The target was the zinc-dependent sulfurtransferase SufU from Bacteria, a protein that helps assemble iron-sulfur clusters. The sequence shown may be only one domain of it.

Target sequence: MLDELRELYQEVILDHGRSPRNFRRLADPAHHAHGQNPMCGDTLDVYLKLGADGTIEDVAFEGKGCAISMASASLMTETLKGRQITEAERMFDAFHRLCTEESFDAATAGVDEDALERLQVLAGVRAFPVRVKCATLAWHTMKAALEGGATVTTE

The binder was a minibinder of 76 residues, and each round mutated the best design so far.

Starting binder sequence: HLGFYKYFSDDPQLEDLVKKVEELVLQSDEFVVEIMKRLIKLQQANKGNEAFKKEFIREMRTFRFVLRERIKKANQ

Structure prediction before any mutation:
Amino acid sequence: MLDELRELYQEVILDHGRSPRNFRRLADPAHHAHGQNPMCGDTLDVYLKLGADGTIEDVAFEGKGCAISMASASLMTETLKGRQITEAERMFDAFHRLCTEESFDAATAGVDEDALERLQVLAGVRAFPVRVKCATLAWHTMKAALEGGATVTTE
Amino acid sequence: HLGFYKYFSDDPQLEDLVKKVEELVLQSDEFVVEIMKRLIKLQQANKGNEAFKKEFIREMRTFRFVLRERIKKANQ
């Protein structure tokens, strides 16, 4: 909407890239995956702890990469805590569409719109297709961790 | 004390959202105030356009999040 808002969004991206939240390994992680983006050199590991009812009780990550990949992982961990697995999967779909579609209406995604407000700071990657892979790596890795894990590549 | 929310008195949900964002703008610098003024001006210029209104609401919510982050960091 306004270019001046992009400056404020960039401050949040830089903060989360330089001081990522939940930047740690989980002890005894039942759900873990490794993600890599060979084009940018981004690598990260995502750790999830699930409750018996499908609640995501804890989320953490470790890794290194560009500011966008680190900020995306950081924001993802804050967004996913306390949510149901099924909502997390819908949130990934919504986020991916925010990053790739000009006319995406968040109200149609079936997720809490207030939860998506954090992820909106990254929507500008839509203008830079190479950066979409940076923004989505953490979320692809989260999905792989839920599905039995291993390694995900965003080539 | 800016009063931007008063432009939306005919839409209570939007008025409430704008009022909450304005409370954060009042705790911020002149750069933020100018952004708020421009956003309000754009919405008023596009009154009656429902697609634009949906976009405005989305931007207000993200602006709210970003302002909360800035204020939190400034208070550390």
């Amino acid at each position: 909407m306004l270019d001046e808002l992009r400056e404020l969004y960039q401050e949040v991206i830089l903060d989360h890239g330089r001081s990522p939240r939940n930047f740690r390994r989980l002890a005894d992680p039942a759900h873990h995956a490794h993600g890599q983006n060979p084009m940018c050199g981004d690598t990260l590991d995502v750790y999830l702890k699930l409750g018996a009812d499908g609640t995501i009780e804890d989320v953490a990550f470790e890794g290194k990469g560009c500011a966008i990949s680190m900020a995306s992982a950081s924001l993802m961990t804050e967004t996913l805590k306390g949510r149901q697995i099924t909502e997390a999967e819908r949130m990934f779909d919504a986020f991916h569409r925010l990053c790739t579609e000009e006319s995406f209406d968040a109200a149609t995604a079936g997720v809490d719109e207030d939860a998506l407000e954090r992820l909106q700071v990254l929507a500008g990657v839509r203008a830079f297709p190479v950066r979409v892979k940076c923004a989505t790596l953490a979320w692809h890795t989260m999905k792989a961790a839920l599905e039995g894990g291993a390694t995900v590549t965003t080539e | 004390h800016l009063g931007f929310y008063k432009y939306f008195s005919d839409d209570p949900q939007l008025e409430d959202l704008v009022k909450k964002v304005e409370e954060l703008v009042l705790q911020s610098d002149e750069f933020v105030v100018e952004i708020m003024k421009r956003l309000i001006k754009l919405q008023q210029a596009n009154k009656g356009n429902e697609a634009f209104k949906k976009e405005f609401i989305r931007e207000m919510r993200t602006f709210r999040f970003v302002l909360r982050e800035r204020i939190k960091k400034a208070n550390q």

Every structure here was computed, and so was every verdict on whether a mutation helped or hurt binding; nothing was measured.

The target site was mostly helical. The stretch from Glu4 to His16 offered nonpolar Leu5, Leu8 and Val12, along with Tyr9 and the acids Glu4, Glu11 and Asp15. A second stretch, Glu113 to Val121, added more acids, and Leu2 and Arg21 sat in loops. The binder met this surface with its helices 3 and 4. In the starting model, nonpolar binder residues such as Ile35 and Phe63 covered the leucines, while several arginines faced the acids.

## Round 1: positions 35, 59 and 61

I35N lay in binder helix 3, E59D and R61E in helix 4. Together they were predicted to be severely damaging. Ile35 had packed against target Glu4, Leu5 and Leu8, Glu59 had hydrogen-bonded to Tyr9, and Arg61 had formed a salt bridge with Glu113. The model could not place the variant reliably, so its new contacts cannot be read. Part of the cause may be that R61E set a negative charge opposite Glu113.

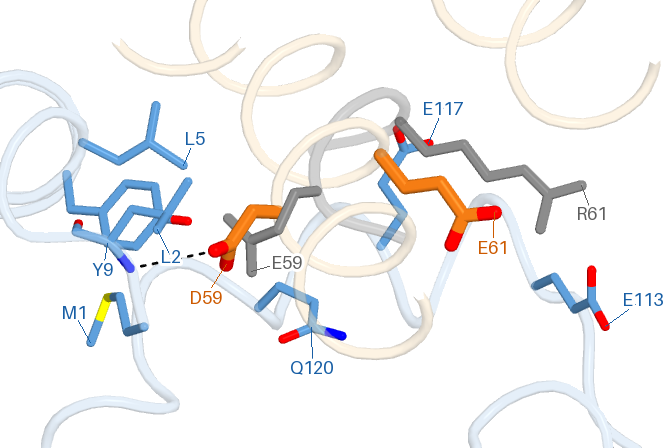
Close-up of E59D and R61E near target Tyr9, Glu113 and Glu117, with the old side chain gray, the new one orange and the target's residues blue. These views use one predicted model apiece and draw its polar contacts as dashes; the text counts only contacts that most of the models share.

## Round 2: positions 38, 63 and 70

This set joined R38M in helix 3 to F63Y and R70F in helix 4. Predicted binding was weaker than for the best design so far, which was still the start. Met38 kept Arg38's contact with target Leu2 but lost its salt bridge with Glu4. Tyr63 still covered Leu5 and Leu8. Phe70 touched Leu8, Glu11 and Val12, yet gave up Arg70's salt bridge with Glu11. Losing two charge pairs probably cost more than the added nonpolar contact returned.

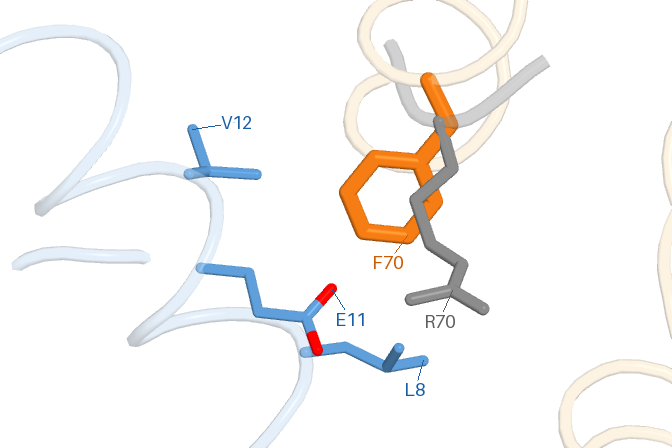
Close-up of R70F with target Leu8, Glu11 and Val12.

## Round 3: position 58

R58Q, in helix 4, was the only mutation. It was predicted to be tolerated, with affinity about unchanged, so the start was kept. Arg58 had rested against target Gln120; Gln58 did the same and added a hydrogen bond to it. Elsewhere, binder Glu55 lost its contact with Met1. A neutral polar side chain seems to suit a neutral polar neighbor about as well as a charged one.

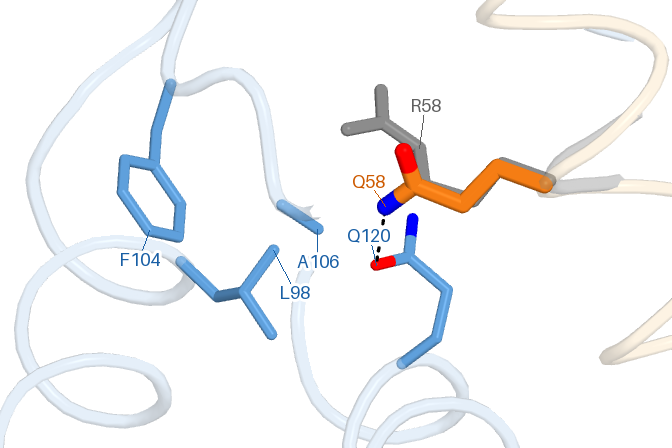
Close-up of R58Q with target Leu98, Phe104, Ala106 and Gln120.

## Round 4: positions 56, 68 and 70

F56W, R68D and R70K all fell in helix 4. The set came out level in the prediction and was not carried forward. Trp56 packed against target Met1, which Phe56 had only grazed. Asp68 lost Arg68's slight contact with Glu117. Lys70 kept both the contact with Leu8 and the salt bridge with Glu11, as might be expected when one positive charge replaces another. Binder Thr62 gained a hydrogen bond to Glu117's backbone, while Phe65 lost its contact with that residue.

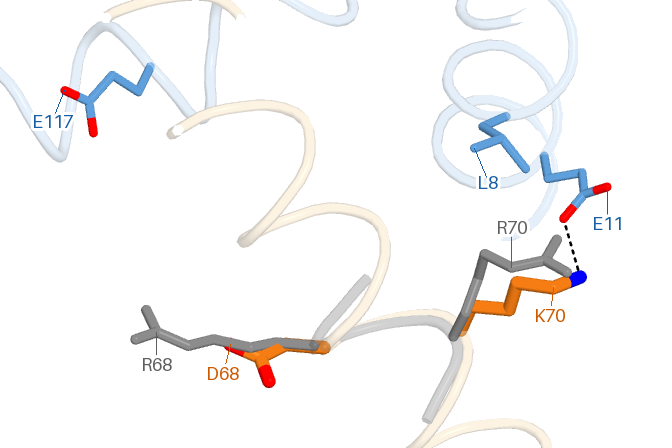
Close-up of R70K and R68D with target Leu8, Glu11 and Glu117.

## Round 5: positions 54, 55 and 69

K54P, E55M and E69H were made together in helix 4. They were predicted to strengthen binding, and the variant became the best design so far. Pro54 lost Lys54's salt bridge with target Asp105, and Met55 lost Glu55's contact with Met1, as did binder Leu39 and Phe52. Glu69 had paired with Arg21 while sitting near like-charged Asp15; His69 instead packed against Val12 and Asp15 and hydrogen-bonded to Asp15. With so many contacts lost, the contacts do not explain the gain.

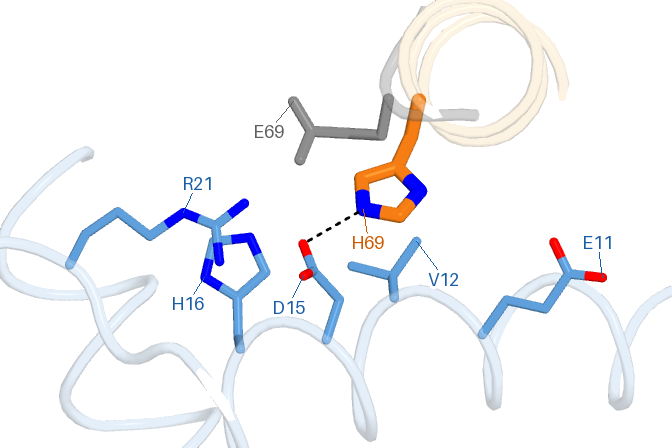
Close-up of E69H with target Glu11, Val12, Asp15, His16 and Arg21.

## Round 6: positions 58, 66 and 69

R58Q returned, now with V66A and H69E, all in helix 4. This set came out ahead in the prediction and was carried forward. Gln58 kept the contact with target Gln120 but lost Arg58's hydrogen bond to the backbone of Phe104. Ala66 still met Leu8 and Tyr9, though no longer Val12. Glu69 regained its salt bridge with Arg21 and added a hydrogen bond to His16, despite nearby Asp15 and Glu78. Binder Phe63 also gained a backbone hydrogen bond to Tyr9. The opposite charges at Glu69 and Arg21 may have helped, but the set shares the credit.

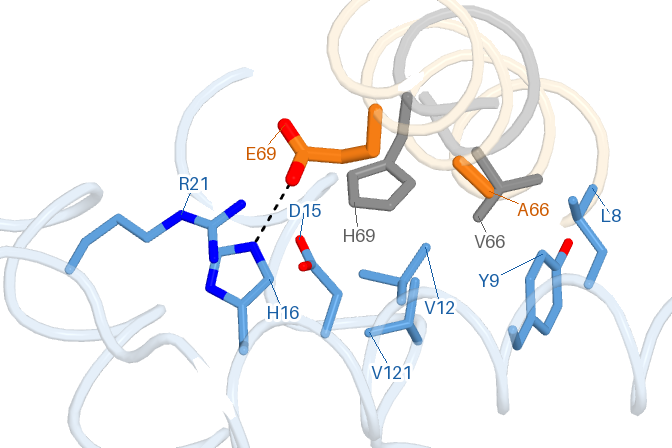
Close-up of H69E and V66A with target Leu8, Tyr9, Val12, Asp15, His16 and Arg21.

## Round 7: positions 63, 65 and 70

F63K, F65K and R70K changed three helix 4 residues. Affinity was expected to fall sharply. Phe63 had covered target Leu5 and Leu8, Phe65 had packed against Leu75, Glu117, Arg118 and Val121, and Arg70 had paired with Glu11. No trustworthy placement emerged for the variant. Charged lysines are poor substitutes for aromatic rings on a largely nonpolar patch, which may be why.

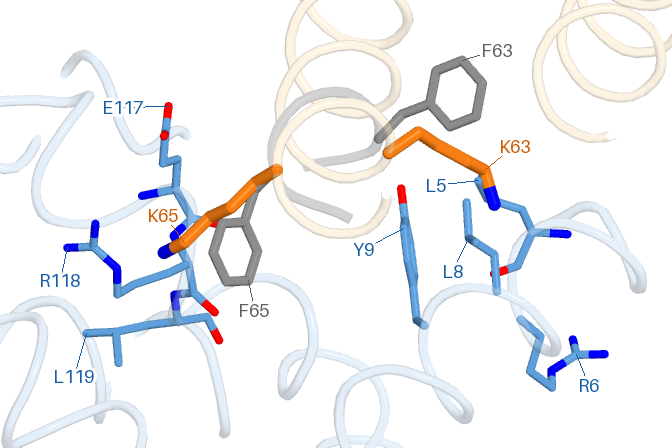
Close-up of F65K and F63K, laid onto the earlier design's pose, with target Leu5, Leu8, Glu117 and Arg118.

## Round 8: positions 38, 67 and 69

R38I was in helix 3, L67W and E69K in helix 4. The combination was predicted to weaken binding greatly. Arg38 had touched target Leu2 and paired with Glu4, Leu67 had only brushed Leu8, and Glu69 had paired with Arg21. The variant's pose was too uncertain to interpret. Lys69 would bring a positive charge toward Arg21, a plausible part of the problem.

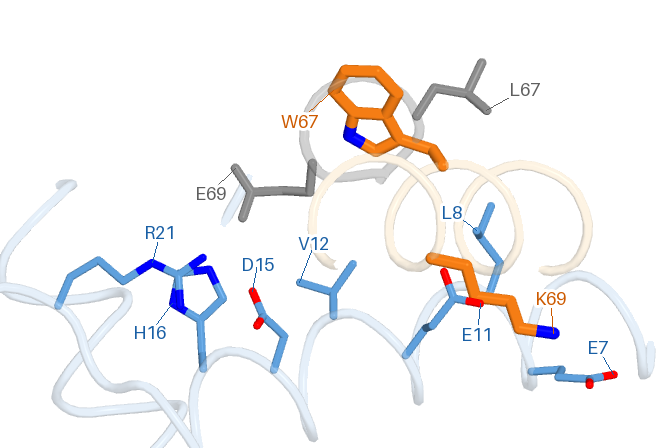
Close-up of E69K and L67W, laid onto the earlier design's pose, with target Leu8, Asp15, His16 and Arg21.

## Round 9: positions 39, 42 and 64

L39F and L42V changed helix 3, and R64Q changed helix 4. Predicted binding was far weaker. Phe39 kept Leu39's contact with target Leu2 and gained Leu5, but Val42 lost Leu42's hold on Leu2. Gln64 lost Arg64's salt bridge with Glu117, as a neutral side chain must. Binder Glu59 also lost its contact with Leu5 and its hydrogen bond to Tyr9, so the damage spread beyond the mutated positions.

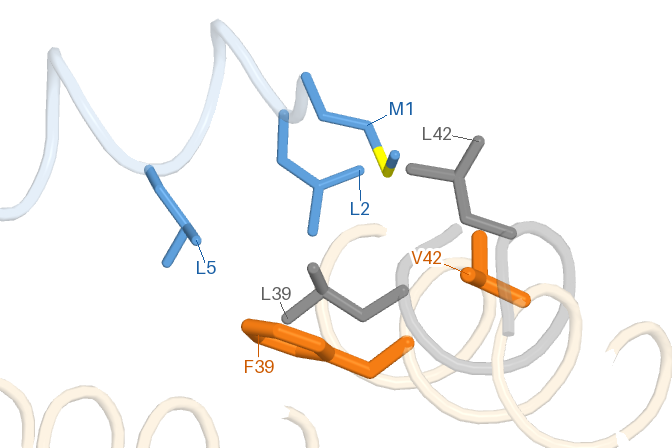
Close-up of L39F and L42V with target Met1, Leu2 and Leu5.

## Round 10: positions 35, 63 and 64

Here I35L in helix 3 accompanied F63M and R64Y in helix 4. The set fell far behind in the prediction. Leu35 kept Ile35's contact with target Glu4 but lost Leu5 and Leu8. Met63 barely reached Leu5 and Tyr9, and Tyr64 lost the salt bridge with Glu117. The whole pose shifted, and binder Lys73 lost its salt bridge with Asp15. That shift may account for much of the loss, so no single mutation can be blamed.

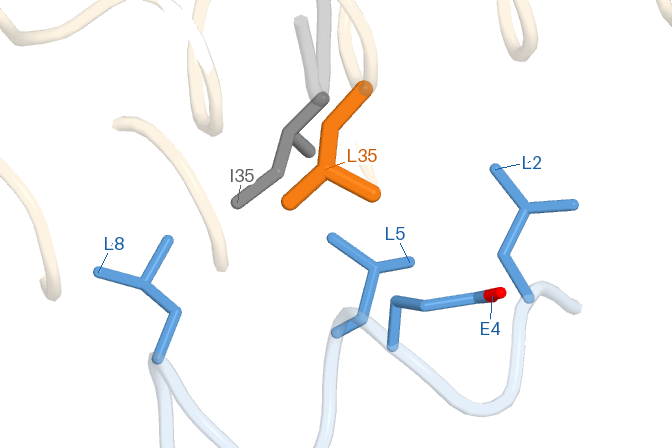
Close-up of I35L with target Leu2, Glu4, Leu5 and Leu8.

## Round 11: positions 38, 61 and 62

R38W sat in helix 3, R61N and T62N in helix 4. Together they were predicted to be highly damaging. Arg38 had paired with target Glu4 and Arg61 with Glu113, while Thr62 had packed against Tyr9, Gln120 and Val121. The variant had no reliable pose. Removing two positive charges that faced acids is a likely contributor.

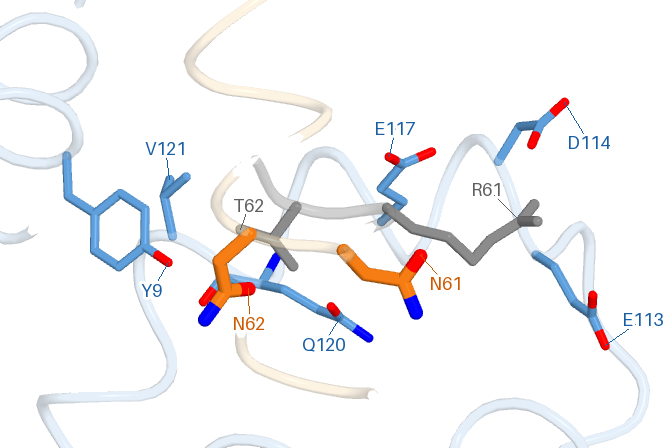
Close-up of T62N and R61N with target Tyr9, Glu113, Glu117, Gln120 and Val121.

## Round 12: positions 59, 61 and 69

E59F, R61Q and E69N all replaced charged helix 4 residues with neutral ones. Affinity was expected to drop by a large margin. Glu59 had hydrogen-bonded to target Tyr9, Arg61 had paired with Glu113, and Glu69 with Arg21. The model gave no dependable view of what replaced these contacts. None of the new side chains could restore a salt bridge, which may explain part of the loss.

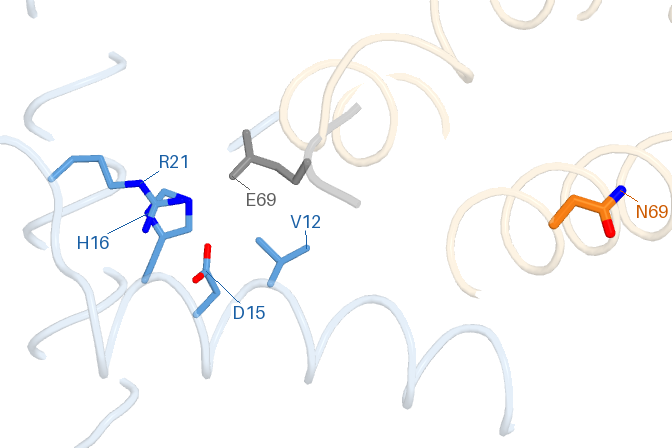
Close-up of E69N, laid onto the earlier design's pose, with target Val12, Asp15, His16 and Arg21.

## Round 13: positions 42, 63 and 69

L42I altered helix 3, while F63W and E69R altered helix 4. The set was predicted to reduce affinity severely. Leu42 had touched target Leu2, Phe63 had covered Leu5 and Leu8, and Glu69 had paired with Arg21. Again the new pose was unresolved. Arg69 would face Arg21 with the same charge, a probable source of strain.

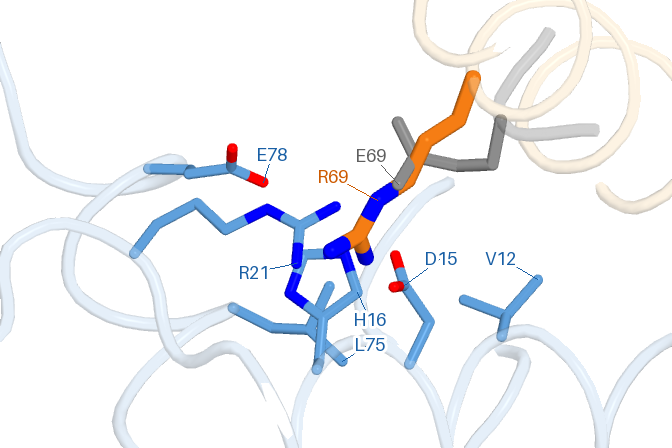
Close-up of E69R, laid onto the earlier design's pose, with target Asp15, His16, Arg21 and Glu78.

## Round 14: position 59

E59M was made alone, in helix 4. By itself it was predicted to weaken binding drastically. Glu59 had packed against target Leu5 and Tyr9 and hydrogen-bonded to Tyr9. No confident placement was found for the variant, but methionine's nonpolar side chain could not have replaced that hydrogen bond, which is the likeliest explanation.

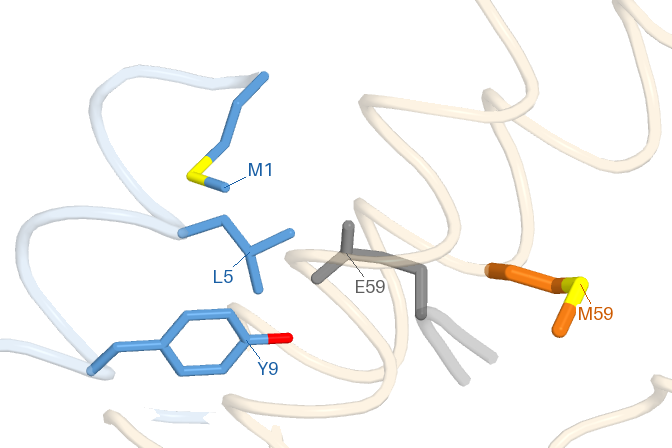
Close-up of E59M, laid onto the earlier design's pose, with target Met1, Leu5 and Tyr9.

## Round 15: positions 31, 61 and 67

F31L was in helix 3, with R61Y and L67I in helix 4. Predicted binding was much weaker. Phe31 had packed against target Glu4 and Glu7, Arg61 had paired with Glu113, and Leu67 had made only slight contact with Leu8. The variant's own contacts were unclear. Tyr61 would lack the positive charge that had suited Glu113, one possible reason among three mutations.

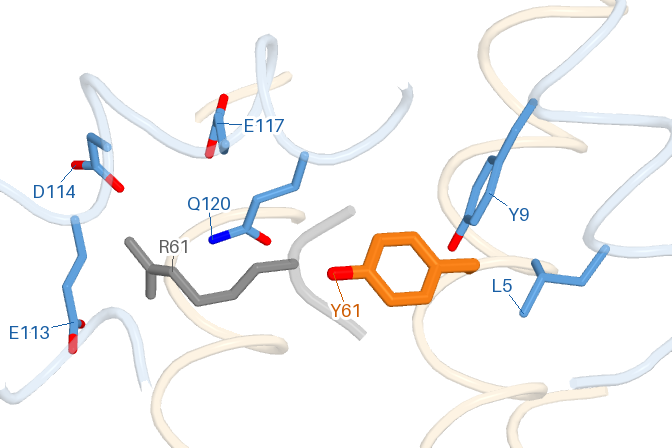
Close-up of R61Y, laid onto the earlier design's pose, with target Tyr9, Glu113, Glu117 and Gln120.

## Round 16: positions 39, 58 and 70

L39I in helix 3 was combined with Q58Y and R70S in helix 4. This was predicted to be very damaging. Leu39 had touched target Leu2, Gln58 had packed against Gln120, and Arg70 had paired with Glu11. The new arrangement could not be modelled with confidence. Neutral Ser70 could not form that salt bridge, which may have contributed.

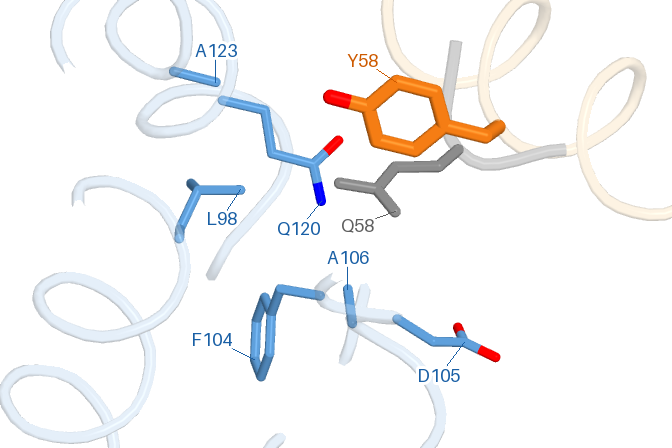
Close-up of Q58Y, laid onto the earlier design's pose, with target Phe104, Asp105 and Gln120.

## Round 17: positions 42, 66 and 69

L42M lay in helix 3, A66V and E69D in helix 4. The set came out far behind in the prediction. Met42 kept the contact with target Leu2. Val66 gained Val12 but lost Leu8. Asp69 lost the links to Val12, His16 and Arg21, and was left near like-charged Asp15. Aspartate has glutamate's charge on a shorter side chain, so reach may have been the difficulty.

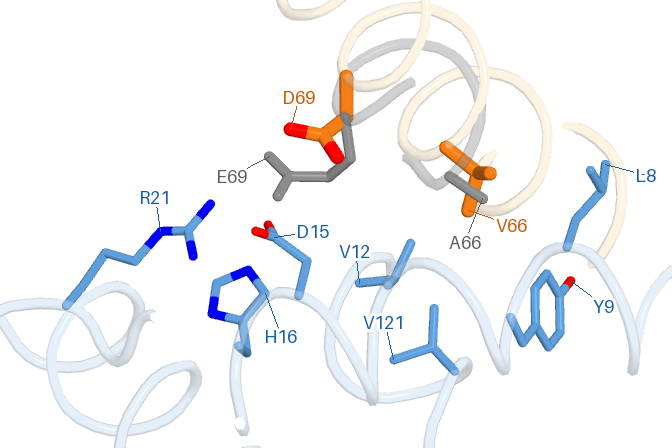
Close-up of E69D and A66V with target Leu8, Val12, Asp15, His16 and Arg21.

## Round 18: positions 42, 64 and 69

L42S changed helix 3, and R64M and E69K changed helix 4. Together they were predicted to weaken binding by a wide margin. Ser42 lost target Leu2, and Met64 lost the salt bridge with Glu117, though binder Arg61 gained one there. Lys69 paired with Asp15 and kept the hydrogen bond to His16, but now sat near like-charged Arg21. Binder Lys73 lost its own salt bridge with Asp15. Trading one charge pair for another apparently brought no net benefit.

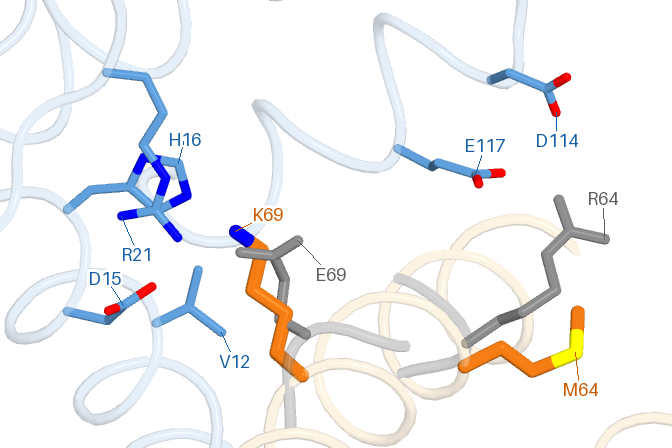
Close-up of E69K and R64M with target Asp15, His16, Arg21 and Glu117.

## Round 19: position 38

R38K was a single mutation in helix 3. It was predicted to enhance affinity and was carried forward. Lys38 kept Arg38's contact with target Leu2 and its salt bridge with Glu4, and also packed against Glu4. Keeping the positive charge fits the result, although so small a change in contacts only partly explains the gain.

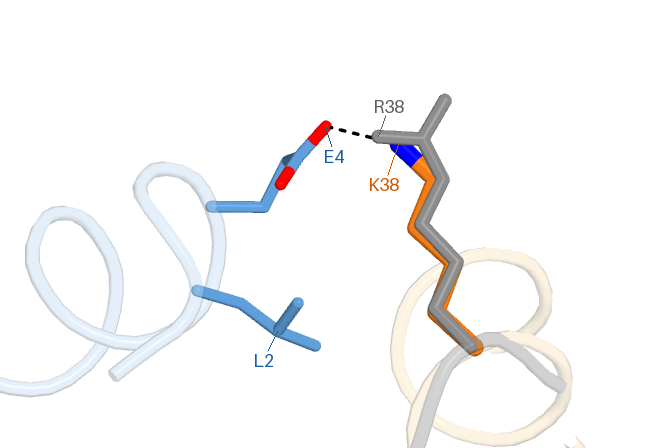
Close-up of R38K with target Leu2 and Glu4.

## The final design

The best design overall was the one from this last round. It differed from the start by R38K, K54P, E55M, R58Q and V66A, with position 69 back to glutamate. Its predicted binding was far stronger than the start's, and its modelled interface was confident.

Final binder sequence: HLGFYKYFSDDPQLEDLVKKVEELVLQSDEFVVEIMKKLIKLQQANKGNEAFKPMFIQEMRTFRFALRERIKKANQ

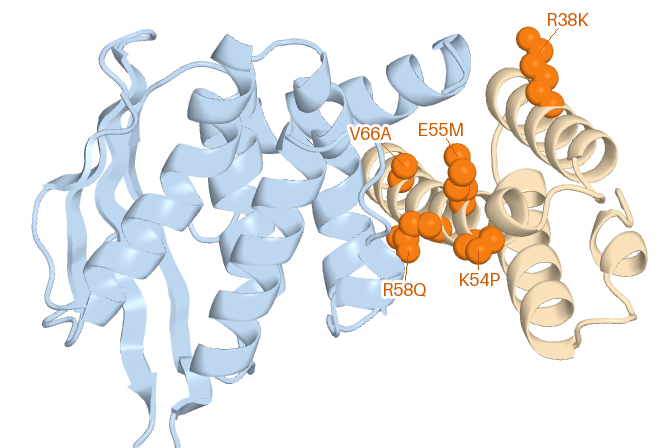
The whole final complex, with the target pale blue, the binder pale orange and the side chains that differ from the start as orange spheres.

## What this target wants from a binder

The predictions favor a nonpolar core flanked by well-matched charges. Binder Ile35 and Phe63 cover target Leu5 and Leu8, and Phe65 reaches Leu75 and Val121; polar or charged replacements there appeared only in losing sets. Leu39 and Leu42 lie near Leu2, where even conservative swaps came in losing sets, so their own effects remain unknown.

Around that core, positive side chains suit the target's acids: position 38 for Glu4, 61 for Glu113, 64 for Glu117, 70 for Glu11 and 73 for Asp15. Lysine did better than arginine at 38, a result isolated by a single mutation. At 70, lysine kept the salt bridge in one tolerated set but also appeared in a losing one.

Glutamate at 59 has the clearest support, since E59M alone was heavily damaging. Glutamate at 69 suits Arg21 and His16; histidine also appeared in an improving set, while lysine, arginine, asparagine and aspartate appeared only in losing ones. Position 58 accepts glutamine, and alanine at 66 came with a gain, though never tested alone.

What to avoid, on these predictions, is losing the charge opposite an acid, placing a positive charge near Arg21, or putting charge into the nonpolar core.